# Tuning a minibinder against a DUF4253 protein

The target is a DUF4253 domain-containing protein from the Terrabacteria group, possibly just one domain of it: MREISDAQRLVLDLMRHGNFNQFDGDAVADDLMQHSDLWIACWFGDHSMPLRSLANLSLYGSIHGDSLYVLTTEENWESLVSLAESWEYDEIYAVFQNSDTVLLIAGDETYTTDPETKQELENSMGYALETLSEDLNIPALVLLQIWWD

The starting design is a 73-residue minibinder: SEEEKLVARAERAARRALRPNGYFGMTVEVELAEDGSFPIYISDRGRPVRVSDALMEEIERATRRTFALKPAQ

Computed backbone of the complex, before any changes:
């Protein structure tokens, strides 16, 4: 089991205060803590209104978001999707460092999307997977965006 | 049905495009019209919501992309 850094532990604790409809932040955080070997990093939320999110956290004890992002590898991404089956997500986008294909998992169905979807997701997150792979010296990265409607 | 699933995915895609632009908790309805168009209606608690032309084009692009999705092998 990989040791989780203090900073990543704080991100997991923040998820427990996440406020989107069906998202069970305690269950998600507990599962990610117990399966730390499956992922490299994870982060929560991301809207164009980050100041409002911080204000909500301070005022009401909850933080807005709609997505959990999990950075993993080609070796582990399917195990993470299996773990997420109990999280009641609406959609998972899987973005692969080594492919222009993005997978969309929704219900029992899996689809492929066009190559522009990968670029849009990387732009939205502010990270290109190839750059992260080089910085971290970890090949074959996969980014999962797990989205709750 | 397959149409219901497709419409639901299109509505989710529209909501996903709306949130980064500050539109939270919107009701989105997408129709499949007989002429092949898919009108998009955005409302907030029963009141119609207007968005910029640029955002509407983004939303329309997201819904068209949904109709073009291909099943994975």
């Amino acid at each position: 089991m990989r040791e989780i850094s203090d900073a990543q532990r704080l991100v997991l604790d923040l998820m427990r205060h996440g406020n989107f409809n069906q998202f069970d932040g305690d269950a998600v955080a507990d599962d990610l803590m117990q399966h730390s070997d499956l992922w490299i990093a994870c982060w929560f939320g991301d809207h164009s209104m980050p100041l409002r999110s911080l204000a909500n956290l301070s005022l009401y004890g909850s933080i807005h978001g709609d997505s959990l992002y999990v950075l993993t590898t080609e070796e582990n991404w399917e195990s993470l999707v299996s773990l997420a089956e109990s999280w009641e997500y609406d959609e998972i986008y899987a973005v692969f460092q080594n492919s222009d294909t993005v997978l969309l998992i929704a219900g029992d169905e899996t689809y492929t999307t066009d190559p522009e979807t990968k670029q849009e997701l990387e732009n939205s997150m502010g990270y290109a997977l190839e750059t992260l792979s080089e910085d971290l010296n970890i090949p074959a990265l996969v980014l999962l965006q797990i989205w709750w409607d | 049905s397959e149409e219901e699933k497709l419409v639901a995915r299109a509505e989710r895609a529209a909501r996903r495009a709306l949130r980064p632009n500050g539109y939270f908790g919107m009701t989105v309805e997408v129709e499949l019209a007989e002429d092949g168009s898919f009108p998009i209606y955005i409302s907030d608690r029963g009141r119609p919501v207007r968005v910029s032309d640029a955002l509407m084009e983004e939303i329309e692009r997201a819904t068209r992309r949904t109709f073009a999705l291909k099943p994975a092998q």

The site on the target combines acidic residues, including Glu91, Asp114, Glu116, Glu120 and Asp149, with the aromatic rings of Tyr93, Tyr111 and Trp147. The binder meets it with two arginine-bearing helices, a loop and a C-terminal tail.

All structures and outcomes here are computed, and none comes from a binding experiment. Each mutant is compared with the parent sequence, meaning the best design so far. Mutations always refer to the binder.

## Arg15Tyr + Arg16Trp

Q: Could you tell me whether Arg15Tyr + Arg16Trp is likely to hurt the interaction?

A: Yes, it is predicted to hurt badly. In the binder's first helix, Arg15 forms a salt bridge with target Asp149, while Arg16 rests against target Tyr93 and Trp147 and hydrogen-bonds to Gln145. The mutant cannot be placed reliably on the target. Lost charge and added bulk may both matter, but the two mutations cannot be judged separately.

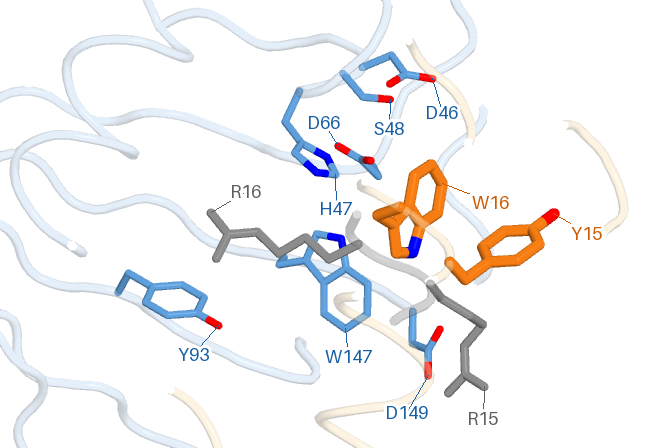
Arg15Tyr + Arg16Trp near target Tyr93, Trp147 and Asp149, with old side chains gray, new ones orange and target residues blue. Each close-up shows one of several predicted models, with close polar atoms joined by dashes; the text follows the consensus of the predictions, so the two can differ.

## Phe24Glu

Q: How does Phe24Glu alter the interaction?

A: The modelled interaction is diminished. Binder Phe24, in a loop, only grazes target Arg52, and with glutamate the binder's position becomes uncertain. So faint a contact does not explain the loss; perhaps the ring supports the loop's shape.

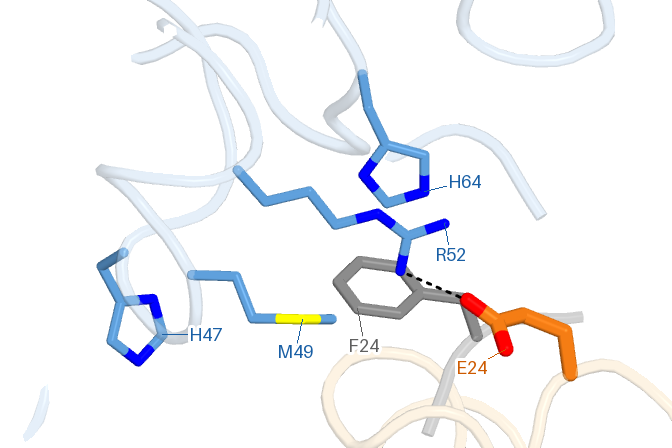
Phe24Glu with target His47, Met49, Arg52 and His64.

## Arg15Gln

Q: Is Arg15Gln expected to enhance or reduce affinity?

A: It is expected to reduce it. Glutamine is polar but neutral, so it cannot reproduce the salt bridge to target Asp149, and no dependable binding arrangement emerges. The charge at this position seems to matter.

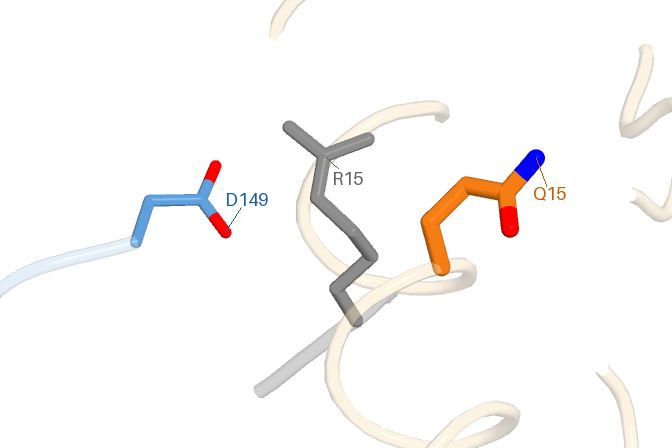
Arg15Gln beside target Asp149.

## Arg65Tyr

Q: Is Arg65Tyr likely to hurt the interaction?

A: Yes, the predicted damage is large. From the binder's second helix, Arg65 forms salt bridges with target Asp114, Glu116 and Glu120. With tyrosine there, the model cannot settle on a complex. A bulky, uncharged ring is probably a poor match for this acidic cluster.

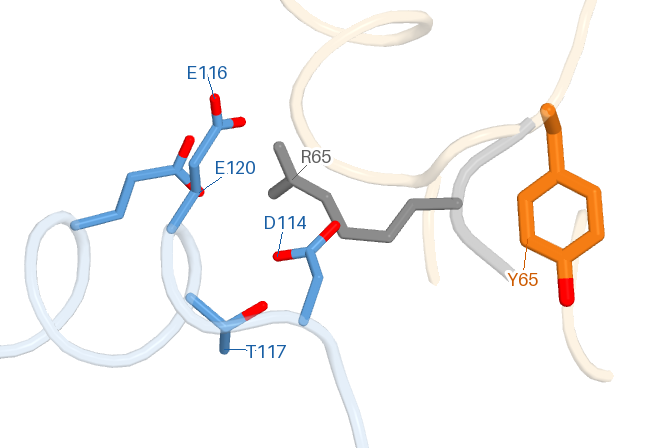
Arg65Tyr, laid onto the parent's pose, with target Asp114, Glu116, Thr117 and Glu120.

## Arg9Trp

Q: What does Arg9Trp do to the interaction?

A: It weakens it in the prediction. Arg9, in the binder's first helix, lies against target Tyr111 and hydrogen-bonds to it. Tryptophan could in principle stack on a tyrosine, yet this mutant has no trustworthy placement. Its rigid double ring may not fit.

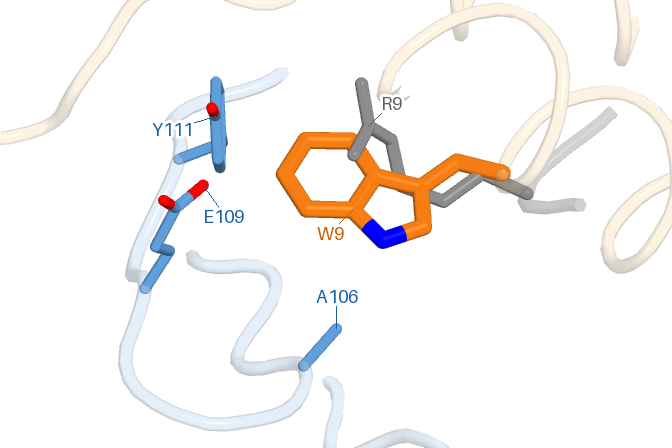
Arg9Trp with target Ala106, Glu109 and Tyr111.

## Arg9Lys

Q: Would Arg9Lys raise or lower affinity?

A: Neither is expected. Like arginine, lysine presses against target Tyr111 and hydrogen-bonds to it, and it adds a salt bridge to target Glu109. That extra pairing brings no clear gain, so the parent sequence stays.

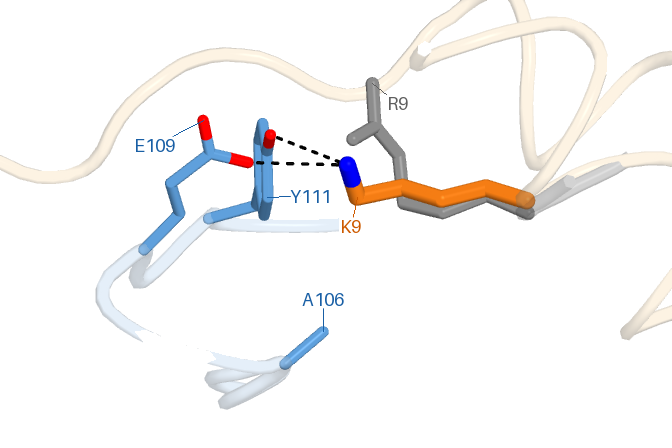
Arg9Lys with target Ala106, Glu109 and Tyr111.

## Phe24Tyr + Lys70Asp

Q: Could you say whether Phe24Tyr + Lys70Asp harms the interaction?

A: No, the predicted interaction stays about the same. The binder's new Tyr24 hydrogen-bonds to target Asp46. In the tail, Asp70 keeps the backbone hydrogen bond that Lys70 makes with target Thr112, which may be why reversing the charge is tolerated. Neither mutation is kept.

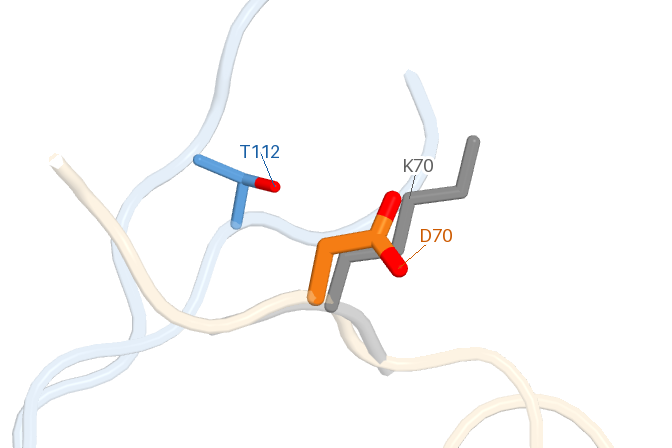
Lys70Asp beside target Thr112.

## Arg9Leu

Q: How does Arg9Leu change the interaction?

A: The predicted interaction is enhanced. Leucine gives up the hydrogen bond to target Tyr111 but still nestles against that residue. Elsewhere, binder Lys5 gains a salt bridge to target Glu109, and binder Arg12 gains one to Asp90 while leaving Asp149. A medium-sized hydrophobic side chain appears to suit the tyrosine better than a charged or very large one. This mutant becomes the parent sequence.

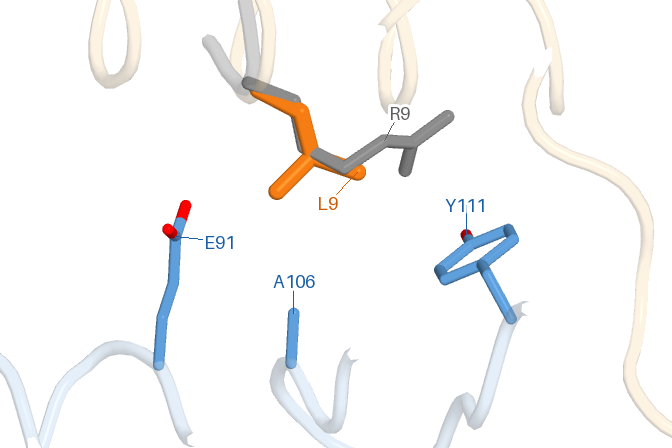
Arg9Leu with target Glu91, Ala106 and Tyr111.

## Arg65Ser

Q: Is Arg65Ser expected to be affinity-enhancing or affinity-reducing?

A: It is expected to be neither. The salt bridges to the target's acidic cluster disappear, as does a hydrogen bond to Thr117, and serine offers a hydrogen bond to target Asp114 instead. A small polar group can apparently stand in for the charge. The parent keeps Arg65.

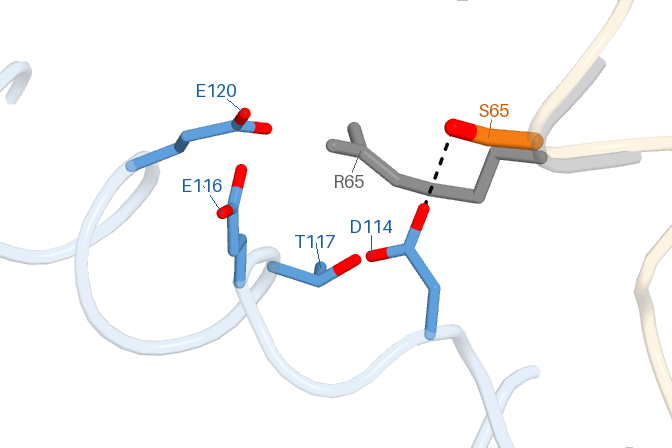
Arg65Ser with target Asp114, Glu116, Thr117 and Glu120.

## Glu29Arg + Ala72Val

Q: Is Glu29Arg + Ala72Val likely to hurt the interaction?

A: No, it is predicted to help. Position 29, on a binder strand, has no lasting target contact before or after. Val72, like alanine, pairs its backbone with target Thr110 and lies against Thr110 and Tyr111, and binder Pro71 now also meets Tyr111. Valine may seat the tail more snugly, while Arg29 may favor an acidic target from a distance. The credit cannot be divided, and both enter the parent sequence.

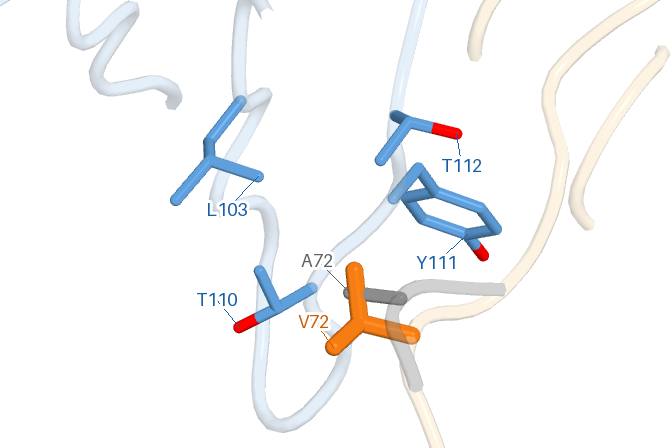
Ala72Val with target Leu103, Thr110, Tyr111 and Thr112.

## Glu2Asp + Leu9Ile

Q: What effect does Glu2Asp + Leu9Ile have on the interaction?

A: It leaves the modelled interaction essentially unaltered. Ile9 keeps target Tyr111 and also reaches Leu104 and Ala106. Earlier in the same helix, Glu2 only brushes Tyr111, whereas Asp2 sits near the like-charged target Glu109. Binder Arg12 also loses its salt bridge to target Asp90. Gains and losses may cancel, and the parent is unchanged.

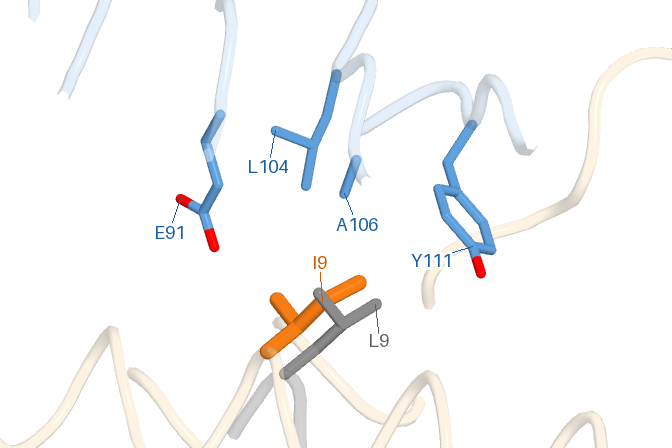
Leu9Ile with target Glu91, Leu104, Ala106 and Tyr111.

## Arg16Gln

Q: Should Arg16Gln enhance or reduce affinity?

A: Neither, according to the prediction. In this parent, Arg16 forms a salt bridge with target Glu91 and leans on Tyr93 and Trp147. Glutamine hydrogen-bonds to Glu91 and stays against Trp147, suggesting that a flexible polar side chain is enough. With nothing gained, Arg16 remains.

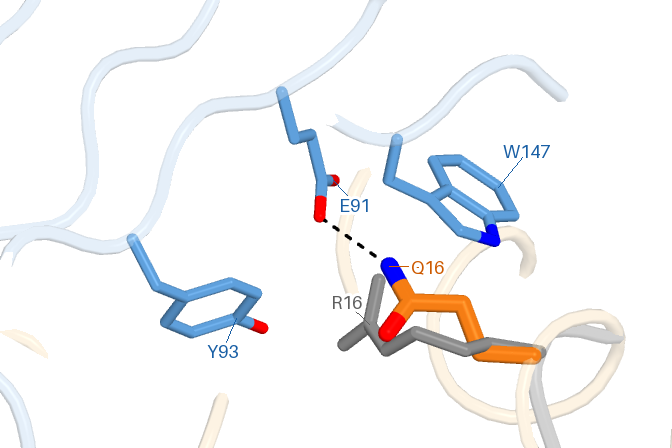
Arg16Gln with target Glu91, Tyr93 and Trp147.

## Val72Asp

Q: Could you tell me whether Val72Asp hurts the interaction?

A: Yes, it is predicted to. Aspartate keeps the backbone bond to target Thr110 and touches Thr110, Tyr111 and now Thr112, but binder Pro71 loses its contact with Tyr111. A carboxylate is costly to shield from water, which may make it a poor substitute for valine here.

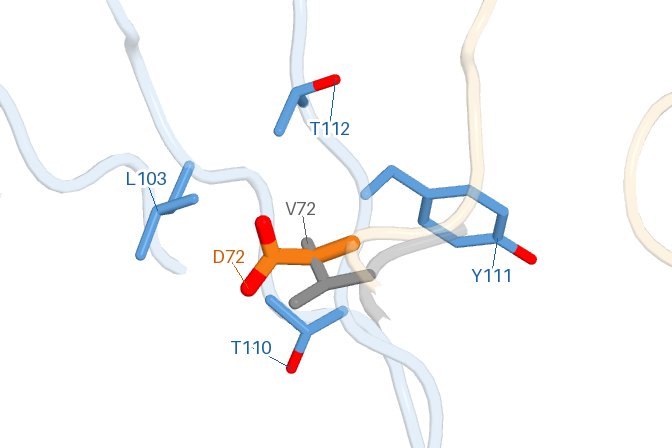
Val72Asp with target Leu103, Thr110, Tyr111 and Thr112.

## Lys70Leu + Pro71Ser

Q: How does Lys70Leu + Pro71Ser alter the interaction?

A: The computed interaction is greatly diminished. In the parent's tail, the Lys70 backbone bonds to target Thr112 and Pro71 rests on target Tyr111. Neither replacement holds a stable contact. Proline's rigidity may help align the tail, though this pair cannot show which mutation is responsible.

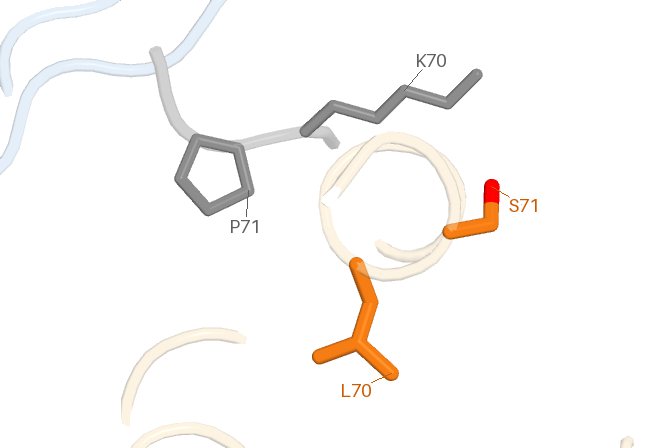
Lys70Leu + Pro71Ser, with the parent binder laid onto the new pose and no target residue close enough to draw.

## Arg65Ala

Q: Is Arg65Ala expected to raise or lower affinity?

A: It is expected to lower it. The salt bridges to target Asp114, Glu116 and Glu120 vanish, and alanine hardly reaches Asp114. It differs from the tolerated serine only by a hydroxyl, which suggests that some polar contact with this patch is needed.

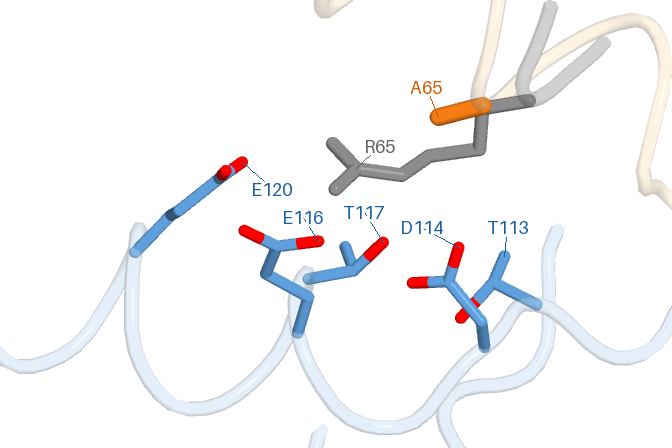
Arg65Ala with target Asp114, Glu116 and Glu120.

## Arg65Asp

Q: Is Arg65Asp likely to harm the interaction?

A: Yes, the model predicts harm. In place of arginine's salt bridges, aspartate puts a negative charge beside target Asp114, so repulsion is a likely cause. Binder Pro20 also loses its backbone hydrogen bond to target Ser48.

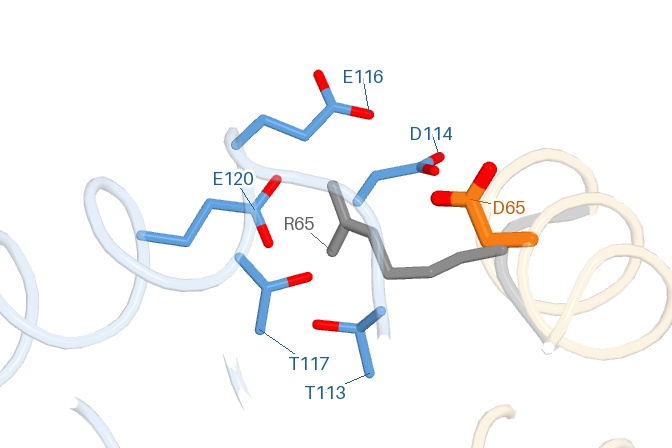
Arg65Asp with target Asp114, Glu116 and Glu120.

## Arg61Lys

Q: What does Arg61Lys do to the interaction?

A: It enhances it in the prediction. Arg61, a helical turn from binder Arg65, has no consistent target contact, whereas lysine forms salt bridges with target Glu116 and Glu120. The charge is unchanged, so the gain probably comes from how lysine positions its compact amino group. This mutant becomes the parent sequence.

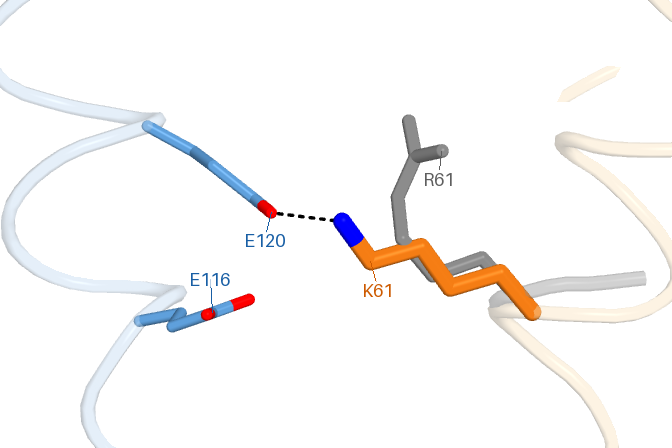
Arg61Lys with target Glu116 and Glu120.

## Pro20Gln

Q: Is Pro20Gln expected to enhance or reduce affinity?

A: It is expected to reduce it. The backbone of binder Pro20, in the loop after the first helix, hydrogen-bonds to target Ser48, while glutamine only skims that residue. Proline's ring probably holds the loop in a shape that permits the bond.

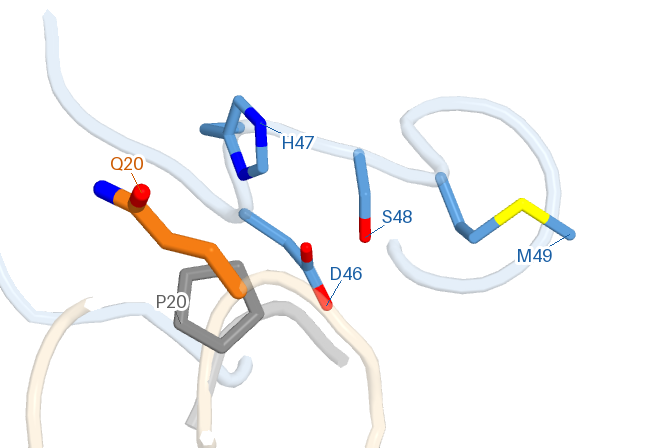
Pro20Gln with target His47, Ser48 and Met49.

## Arg15Gln in the current parent

Q: Could you say whether Arg15Gln hurts the interaction in this background?

A: Yes, it is again predicted to hurt. This time the binder can be placed, but Gln15 makes only glancing contact with target Asp149, and binder Arg19 loses its hydrogen bond to the backbone of target Trp148. A similar result in two backgrounds strengthens the case for a positive charge here.

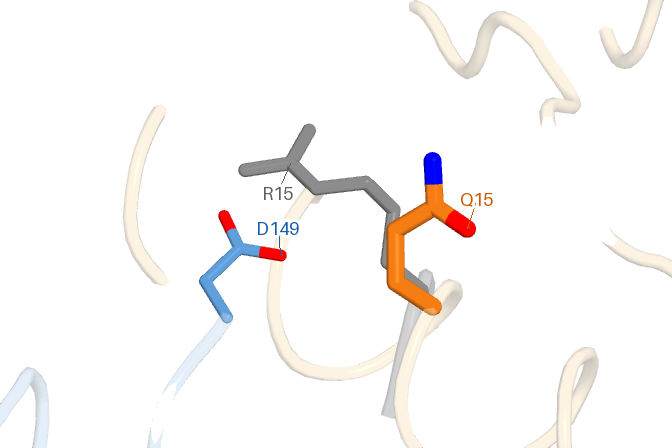
Arg15Gln beside target Asp149.

## The resulting design

The best design carries Arg9Leu + Glu29Arg + Arg61Lys + Ala72Val: SEEEKLVALAERAARRALRPNGYFGMTVRVELAEDGSFPIYISDRGRPVRVSDALMEEIEKATRRTFALKPVQ

It is predicted to bind far better than the starting design, and its interface is modelled with confidence.

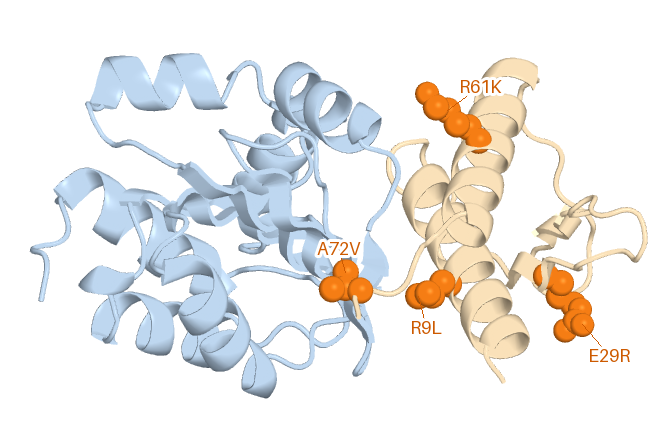
The final complex, with the target pale blue, the binder pale orange and side chains that differ from the start as orange spheres.

## What this target wants from a binder

The predictions favor positive charge facing the target's acids. Binder Arg15 and Arg19 pair with target Asp149, Arg12 with Glu91 and Lys5 with Glu109, although of these only Arg15 is tested by mutation. Binder Lys61 and Arg65 engage target Glu116 and Glu120, with Arg65 also reaching Asp114. Serine is tolerated at position 65, and glutamine can replace Arg16 against target Trp147.

Around target Tyr111, they favor modest hydrophobic side chains: binder Leu9, together with Leu69, Pro71 and Val72 in the tail. They also favor keeping the backbone hydrogen bonds from binder Pro20 to target Ser48, and from positions 70 and 72 to target Thr112 and Thr110.

The changes they disfavor are large rings at binder positions 9 and 65 or at 15 and 16 together, acids at 24, 65 and 72, alanine at 65, glutamine at 15 or 20, and replacing Lys70 and Pro71 together with leucine and serine.